# Designing a nanobody against a polymerase nucleotidyl transferase domain

The target is a polymerase nucleotidyl transferase domain-containing protein from an Actinomycetes bacterium.

Target sequence: MDAAIVVGLQKAKAAFPGADLIVFGSQARGSLRPGSDLDVCALFPTLTKDAFELAYDVSTEIHRHLDLALDVVVCDRQQFNARSQETWTLEYQIRAEGVIV

Starting nanobody, numbered sequentially rather than by an antibody scheme: EVQLVESGGGVVQPGGSLRLSCAASGSTRGLILMAWYRQAPGKQRELVALILRSGSTYSADSVKGRFTISRVNAKDTVYLQMNSLRPEDTALYYCYMQTYRGTGPVDYWGQGTLVTVSS

Structure prediction before any mutation:
């Protein structure tokens, strides 16, 4: 994964205490092409506001540091842990292939 | 509320092709992904392919190179193009959508469309 992406994500993570950012999809597999979206899971200890609004906030903060197309999904840690045990879920794929920033 | 309606299943010979369609009714605001799952008799439901809101796609290894998921930019319809079909692809194929609702994800499932690959 590009060092500039790692640094930008680490800077954005600082705005969200207790959260992890996990890169998944083509960037995690090293197959990202120019112009492809960066797929990010923002994993919070608990969600204190509407998940759609929080995803927007995380996207906005990442864009302060990176000029890339984004797709941000958010989960709380308990929901992520439970859902990632089921092989049919996106959380399972993120656990299997994701890169923690 | 989202409702999902699948179509395009049927009986096809090995090596044949089918295209599944899934129409979503309702708002796509908060969409995380759309996907196709399948379940053969006596087996667990398994992911076939998914497409994120961004257009990024993922496919199961068993169908990689043969099946393609796509979504029209109008955002209410997802397709599964199934080529080079094999008897082991016989299953009930479910359309799936995940959205945000409040603080958690919400899963929506269609009723399924049957695909039978048999000579």
């Amino acid at each position: 994964m590009d060092a500039a992406i790692v640094v930008g994500l680490q800077k954005a993570k600082a705005a969200f205490p207790g959260a992890d950012l996990i890169v998944f999809g083509s960037q995690a597999r090293g197959s990202l092409r120019p112009g492809s979206d960066l797929d990010v899971c923002a994993l919070f200890p608990t969600l204190t506001k509407d998940a759609f609004e929080l995803a927007y906030d995380v996207s906005t903060e990442i864009h302060r540091h990176l000029d890339l197309a984004l797709d941000v999904v958010v989960c709380d840690r308990q929901q992520f842990n439970a859902r990632s045990q089921e092989t049919w879920t996106l959380e399972y794929q993120i656990r299997a292939e994701g890169v923690i920033v | 509320e989202v409702q999902l309606v699948e179509s395009g299943g049927g009986v096809v010979q090995p090596g044949g092709s089918l295209r599944l369609s899934c129409a979503a009714s309702g708002s796509t605001r908060g969409l995380i992904l759309m996907a196709w799952y399948r379940q053969a008799p006596g087996k667990q439901r398994e992911l076939v392919a998914l497409i994120l809101r961004s257009g990024s796609t993922y496919s199961a290894d068993s169908v990689k190179g043969r099946f393609t998921i796509s979504r029209v930019n109008a955002k209410d319809t997802v397709y599964l193009q199934m080529n080079s079909l094999r008897p082991e692809d016989t299953a009930l194929y479910y359309c799936y959508m995940q959205t945000y609702r409040g603080t958690g994800p919400v899963d929506y499932w269609g009723q399924g469309t049957l695909v039978t690959v048999s000579s």

All structures and effects on binding described here are computed, and none has been measured.

## CDR3 near target Ala51 and Gln79

The first variant makes two swaps in the binder's CDR3, Y100L and G104A. Tyr100 lies against target Ala51, Phe52, Ala55 and Val74 and hydrogen-bonds to the Val74 backbone, while Gly104 only grazes Ala51 and Gln79. The pair is predicted to weaken binding greatly, and no reliable complex emerges. Leucine lacks tyrosine's ring and hydroxyl, a plausible cost, but neither swap is isolated.

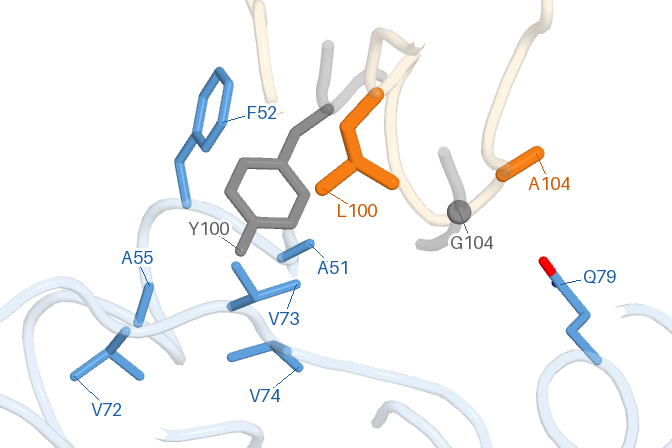
Y100L and G104A near target Ala51, Phe52, Val74 and Gln79, with old side chains gray, new ones orange and target residues blue. Throughout, dashed lines are the polar contacts of just the one model drawn; the description keeps to bonds found in a majority of the models.

G104S changes only that lightly touching glycine. It is predicted to strengthen binding and becomes the running best. Ser104 hydrogen-bonds to target Gln79, so a small polar side chain seems to use a partner that glycine leaves idle. Elsewhere, binder Arg29 gains salt bridges to target Asp50 and Glu53, and binder Arg53 meets target Phe52.

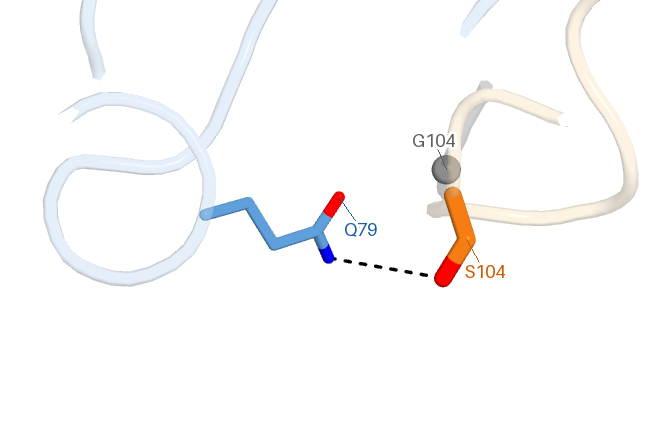
G104S beside target Gln79.

## CDR2 and the flanks of the site

Binder Leu52, in CDR2, rests against target Phe24, Asp39 and Asp71. With L52Q, binding is predicted to weaken sharply. The glutamine keeps Phe24 and reaches Leu90 but leaves the aspartates. Binder Gln98 gains a hydrogen bond to target Glu91, while binder Arg29 loses its salt bridges and binder Ser54 its bond to target Asp37. A nonpolar side chain probably seats the loop better against Phe24 than an amide does.

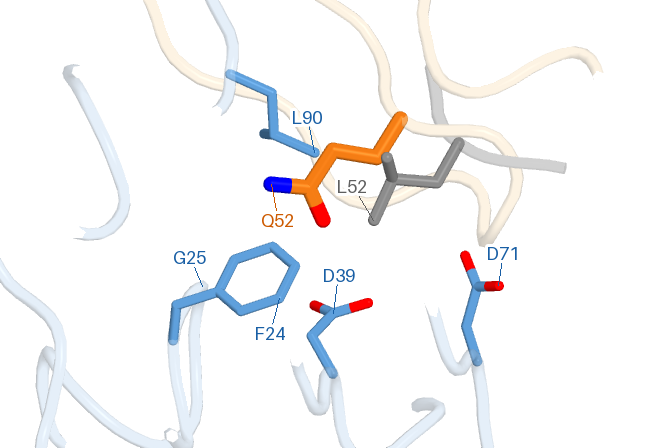
L52Q among target Phe24, Asp39, Asp71 and Leu90.

The next variant combines Y58S and D107I. Binder Tyr58 contacts target Phe24, Gly25 and Arg29, with hydrogen bonds to Asp39 and the Gly25 backbone. Binder Asp107 forms a salt bridge with target Arg83 and touches Trp88. Together the swaps are predicted to weaken binding severely, leaving the nanobody without a credible placement. Removing a ring and a charge at once leaves the cause unresolved.

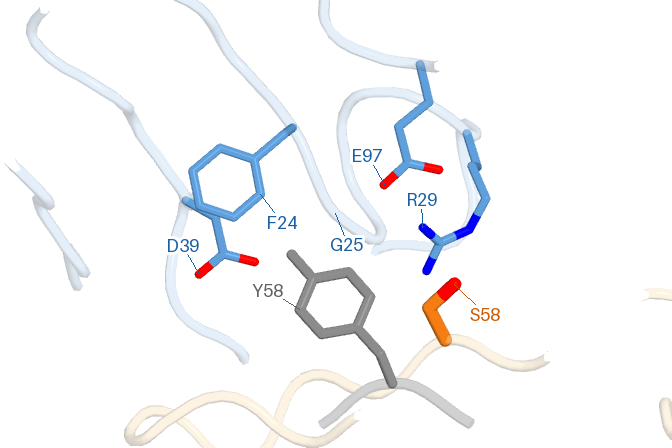
Y58S with target Phe24, Gly25, Arg29 and Asp39.

G102D adds a charge in CDR3, where Gly102 makes a backbone-to-backbone hydrogen bond with target Ala51. This swap is predicted to weaken binding. The bond survives, but the new carboxylate sits close to target Asp50. Repulsion probably contributes, and the turn may also depend on glycine's flexibility.

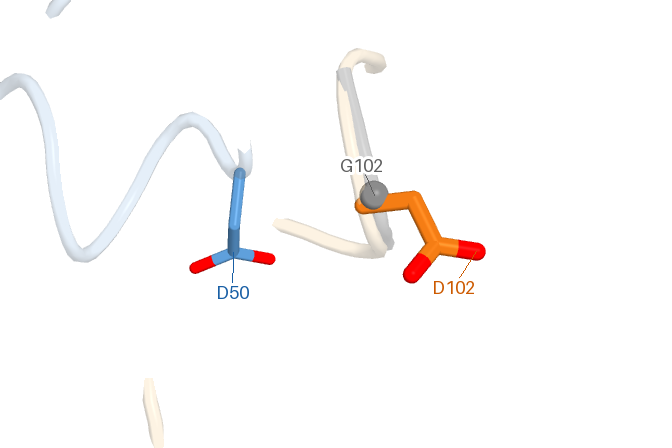
G102D next to target Asp50.

R29V and P105F come together. The binder's Arg29, in CDR1, pairs with target Asp50 and Glu53 and leans on Phe52, while its Pro105 lies against target Arg83. The variant is predicted to weaken binding. Val29 makes no salt bridges and only brushes Phe52, whereas Phe105 contacts Cys75 and Arg83. Binder Tyr96 gains a bond to Arg83, and binder Asp107 leaves target Trp88. Losing a positive charge beside an acidic patch could explain the result, but so could the bulky phenylalanine.

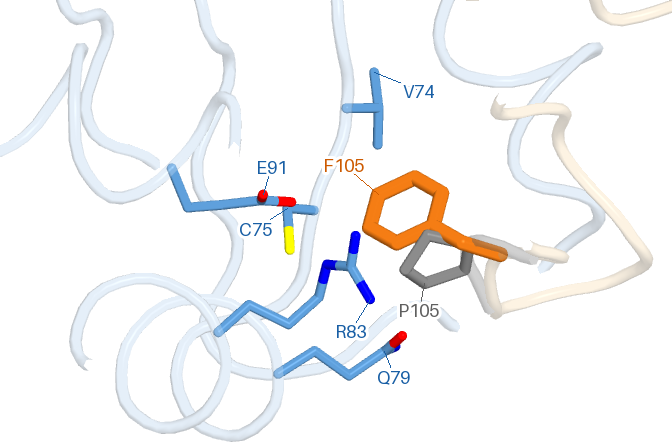
P105F near target Cys75, Gln79 and Arg83.

## CDR2 near target Asp39, Asp71 and Leu90

Binder Ser56 hydrogen-bonds to target Asp39, and S56W replaces it with the largest side chain. Binding is predicted to weaken greatly, and the model finds no dependable arrangement of the two proteins. An indole probably cannot fit where a small hydroxyl meets the carboxylate.

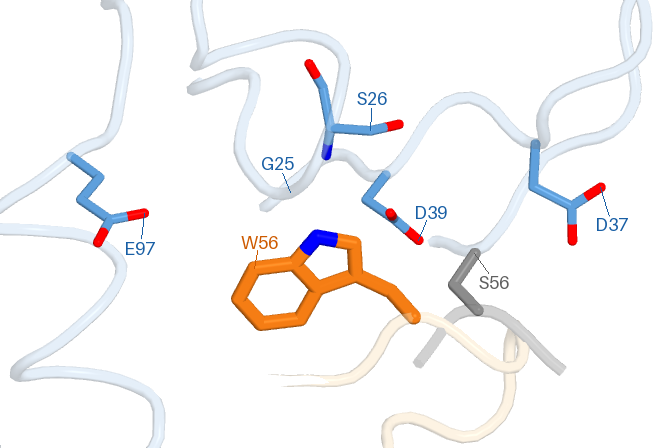
S56W near target Gly25, Asp37 and Asp39.

R53W alters a binder residue that touches target Phe52 and hydrogen-bonds through its backbone to Asp71. It is predicted to weaken binding drastically, again without a trustworthy complex. Although tryptophan might seem a good partner for phenylalanine, arginine's flexibility and positive charge may better suit a spot beside Asp71.

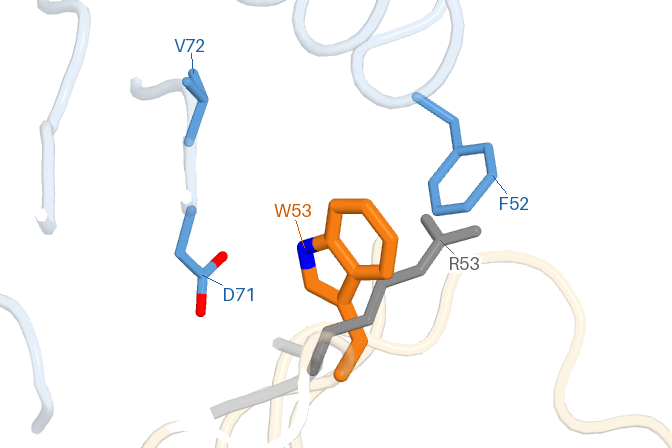
R53W with target Phe52, Asp71 and Val72.

L50A shortens a binder leucine that only skims target Leu90. The swap is predicted to weaken binding. Ala50 has no lasting contact with the target, and binder Arg53 loses target Phe52, although binder Gln98 gains a bond to target Glu91. Leu50 may help support CDR2, which would explain why so light a contact matters.

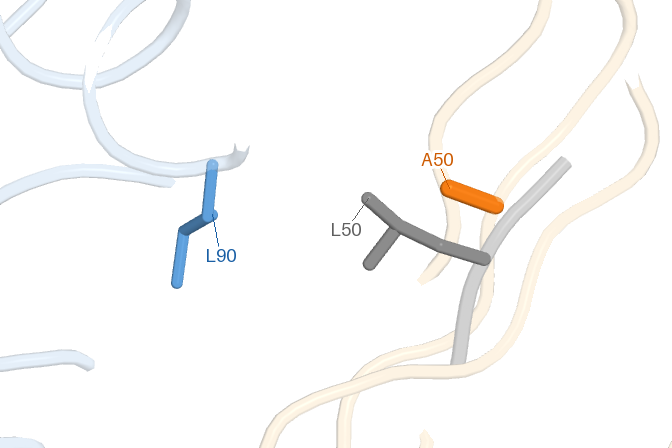
L50A near target Leu90.

## CDR3 from Tyr100 to Asp107

In the running best, still the G104S design, binder Tyr100 contacts target Ala51, Phe52 and Val74 and bonds to the Val74 backbone. Changing it alone, with Y100M, is predicted to weaken binding. Methionine keeps Ala51 and Phe52 but loses Val74. The salt bridges of binder Arg29 and the bond from binder Ser54 to target Asp37 also go, while binder Gln98 gains bonds to target Arg83 and Glu91. Hydrophobic bulk alone seems unable to replace a ring tipped with a hydroxyl.

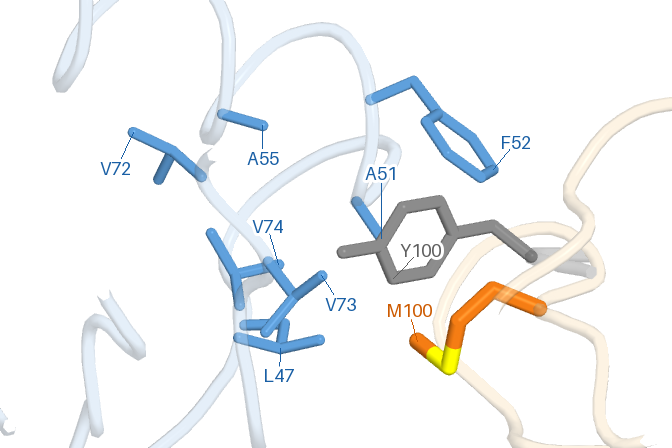
Y100M among target Ala51, Phe52 and Val74.

G102S puts a small, neutral side chain on the binder glycine whose backbone bonds to target Ala51. It is predicted to weaken binding. That bond persists, and binder Tyr96, Gln98 and Pro105 even add contacts with target Arg83, Glu91 and Gln79, respectively, so the contacts do not explain the loss. Since both aspartate and serine fare worse, the loop probably needs a shape that glycine adopts most easily.

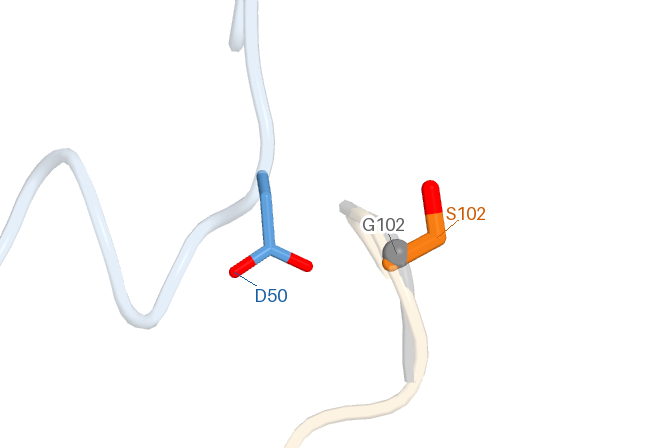
G102S beside target Asp50.

T103I is paired with D107W. Binder Thr103 touches target Leu47 and bonds through its backbone to Gln79, and binder Asp107 engages target Arg83 and Trp88. The combination is predicted to weaken binding heavily, with no convincing docked structure. Added bulk at either position, or the missing salt bridge, could be responsible.

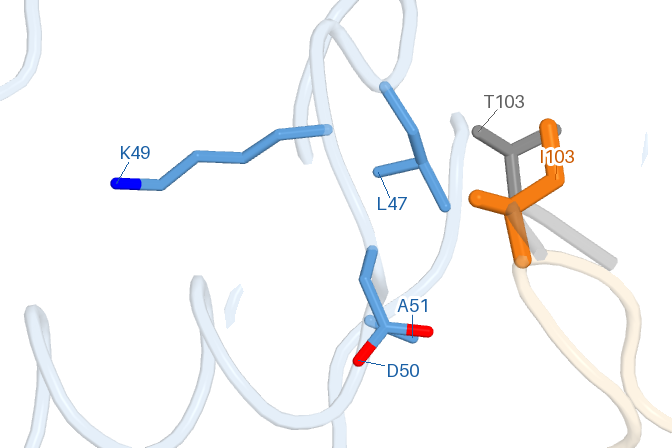
T103I near target Leu47, Lys49, Asp50 and Ala51.

Another variant joins L52N, at the binder leucine against target Phe24, Asp39 and Asp71, with D107Q, at the partner of target Arg83 and Trp88. Binding is predicted to weaken steeply, and the complex cannot be modelled reliably. An amide at position 52 was already costly alone, so L52N may suffice. Each Asp107 swap has come with another change, leaving the value of its charge likely but unproven.

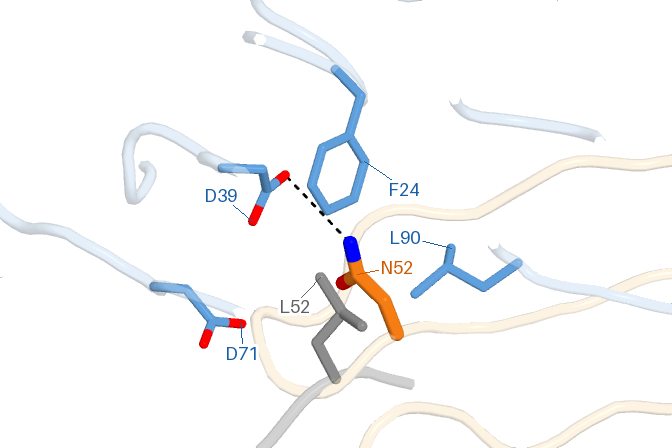
L52N among target Phe24, Asp39, Asp71 and Leu90.

## Around target Asp71, Val74 and Arg29

S54A removes the hydroxyl from a CDR2 serine that hydrogen-bonds to target Asp37 and Asp71 and also meets Asp71 through its backbone. The change is predicted to strengthen binding and joins G104S in the running best. Ala54 gives up the side-chain bonds but keeps the backbone bond and close contact with Asp71. The backbones of binder Gly55 and Ser56 now bond to Asp71 too. The turn apparently settles around the aspartate, a better arrangement than the hydroxyl offered.

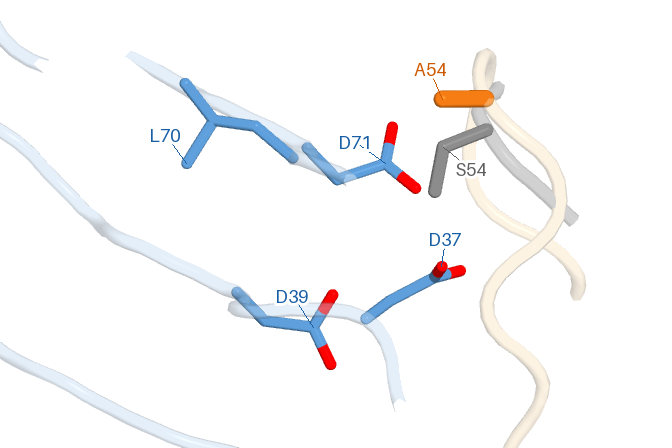
S54A with target Asp37, Asp39 and Asp71.

Y100H tries a smaller ring in place of the binder tyrosine that spans target Ala51, Phe52 and Val74. It is predicted to weaken binding by a large margin. Histidine retains Ala51 and the bond to the Val74 backbone, but loses nonpolar contact with Phe52 and Val74. Binder Ser104 also lets go of target Gln79. Taken with methionine, this suggests that the site needs both tyrosine's broad nonpolar face and its hydrogen bond.

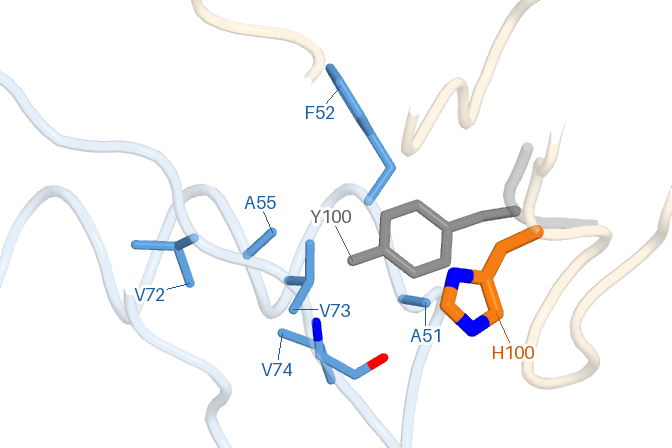
Y100H among target Ala51, Phe52 and Val74.

By this stage, binder Tyr58 rests only against the target's Arg29. Replacing it through Y58N is predicted to strengthen binding, and the running best takes up the swap. Asn58 hydrogen-bonds to that arginine, whose guanidinium is a natural donor for an amide oxygen. The ring thus seems dispensable in this background, a reason not to blame Y58S alone for its earlier paired result.

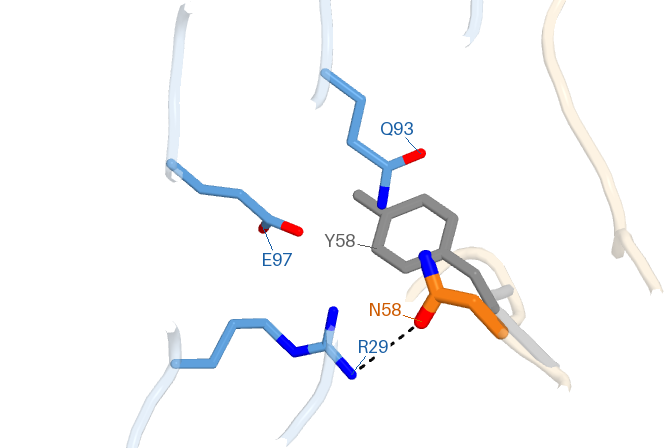
Y58N near target Arg29, Gln93 and Glu97.

## The target's Arg83 helix and Asp71 strand

Binder Gln98, in CDR3, makes only glancing contact with target Arg83, Leu90 and Glu91. Q98Y is predicted to leave binding essentially unchanged and is not kept. Tyr98 lies against Arg83 and Glu91 and hydrogen-bonds to both, and binder Tyr96 also bonds to Arg83. However, binder Pro105 loses its contact with that arginine, so the gains and the loss may cancel.

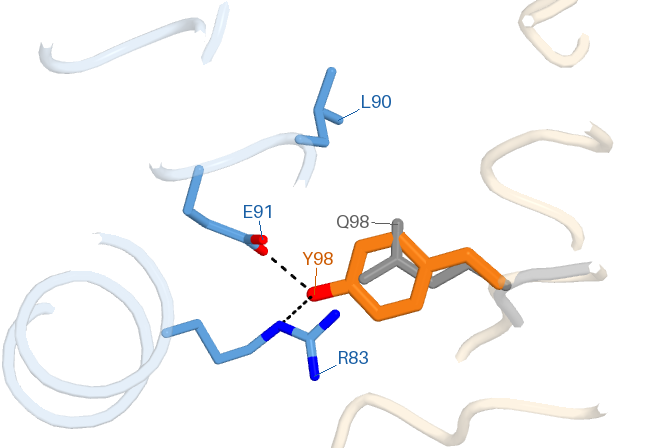
Q98Y with target Arg83, Leu90 and Glu91.

A54V enlarges the binder alanine that touches target Asp71 and bonds to it through the backbone. Binding is predicted to weaken. Valine keeps these contacts, but neighboring binder Arg53 loses its own backbone bond to Asp71. A branched side chain probably distorts the turn, making alanine the best fit of the residues tried here.

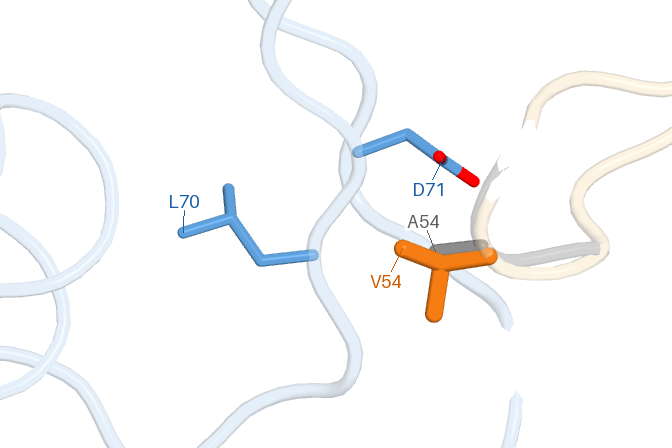
A54V beside target Leu70 and Asp71.

Q98Y returns alongside P105T. In the running best, binder Gln98 grazes target Arg83, Leu90 and Glu91, and binder Pro105 sits against Arg83. The pair is predicted to strengthen binding, and both swaps are carried forward. Tyr98 again contacts and bonds to Arg83 and Glu91, Thr105 lightly touches Gln79 and Arg83, and binder Tyr100 picks up target Ala55. Because Q98Y alone was neutral, P105T makes the difference in this background, perhaps by letting the loop relax around the new tyrosine. Its effect without Tyr98 is untested.

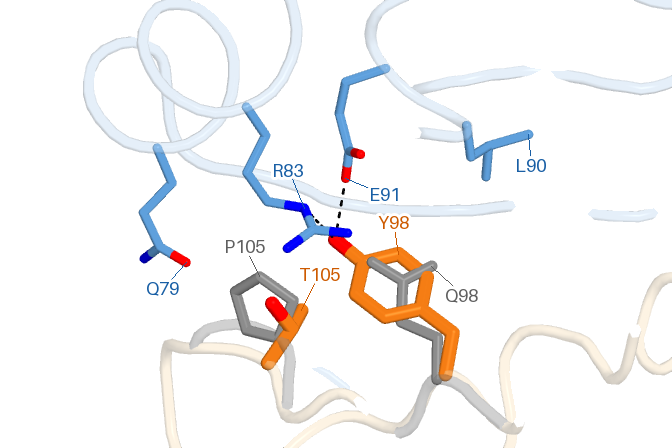
Q98Y and P105T near target Gln79, Arg83, Leu90 and Glu91.

## What the target wants from a binder

The overall best design carries S54A, Y58N, Q98Y, G104S and P105T. Its complex is modelled with confidence, and it is predicted to bind far more strongly than the starting nanobody.

Final sequence: EVQLVESGGGVVQPGGSLRLSCAASGSTRGLILMAWYRQAPGKQRELVALILRAGSTNSADSVKGRFTISRVNAKDTVYLQMNSLRPEDTALYYCYMYTYRGTSTVDYWGQGTLVTVSS

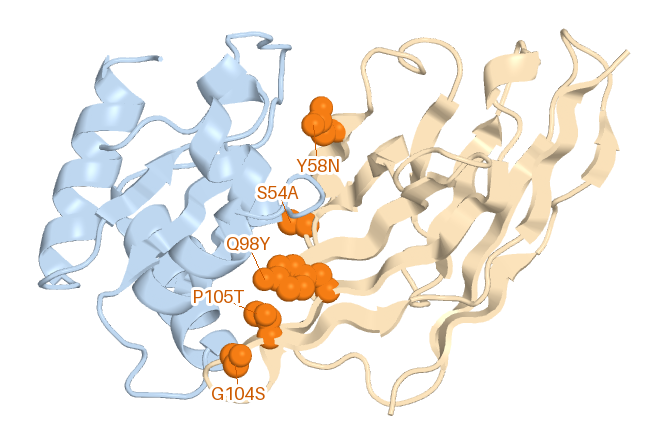
The final complex, with the target pale blue, the binder pale orange and side chains that differ from the start as orange spheres.

In CDR3, the predictions favor Tyr100, which covers target Ala51, Phe52 and Ala55 and bonds to the Val74 backbone. They also favor glycine at binder position 102, a small hydroxyl at 104 for target Gln79, and Tyr98 together with Thr105 around target Arg83 and Glu91.

In CDR2, they favor nonpolar leucines at 50 and 52, arginine at 53, and small residues at 54 and 56. Ala54 appears to let the backbone cradle target Asp71, while Ser56 bonds to target Asp39. Asparagine is preferred at 58, although its bond to target Arg29 is not among the final design's contacts.

Binder Arg29 and Asp107 supply complementary charges to target Asp50 and Arg83, and binder Tyr37, Tyr96 and Trp109 surround target Trp88. These look worth keeping, though none was tested alone.

The predictions argue against an amide at binder position 52, tryptophan at 53 or 56, valine at 54, methionine or histidine at 100, and a side chain at 102, whether neutral serine or an aspartate facing target Asp50.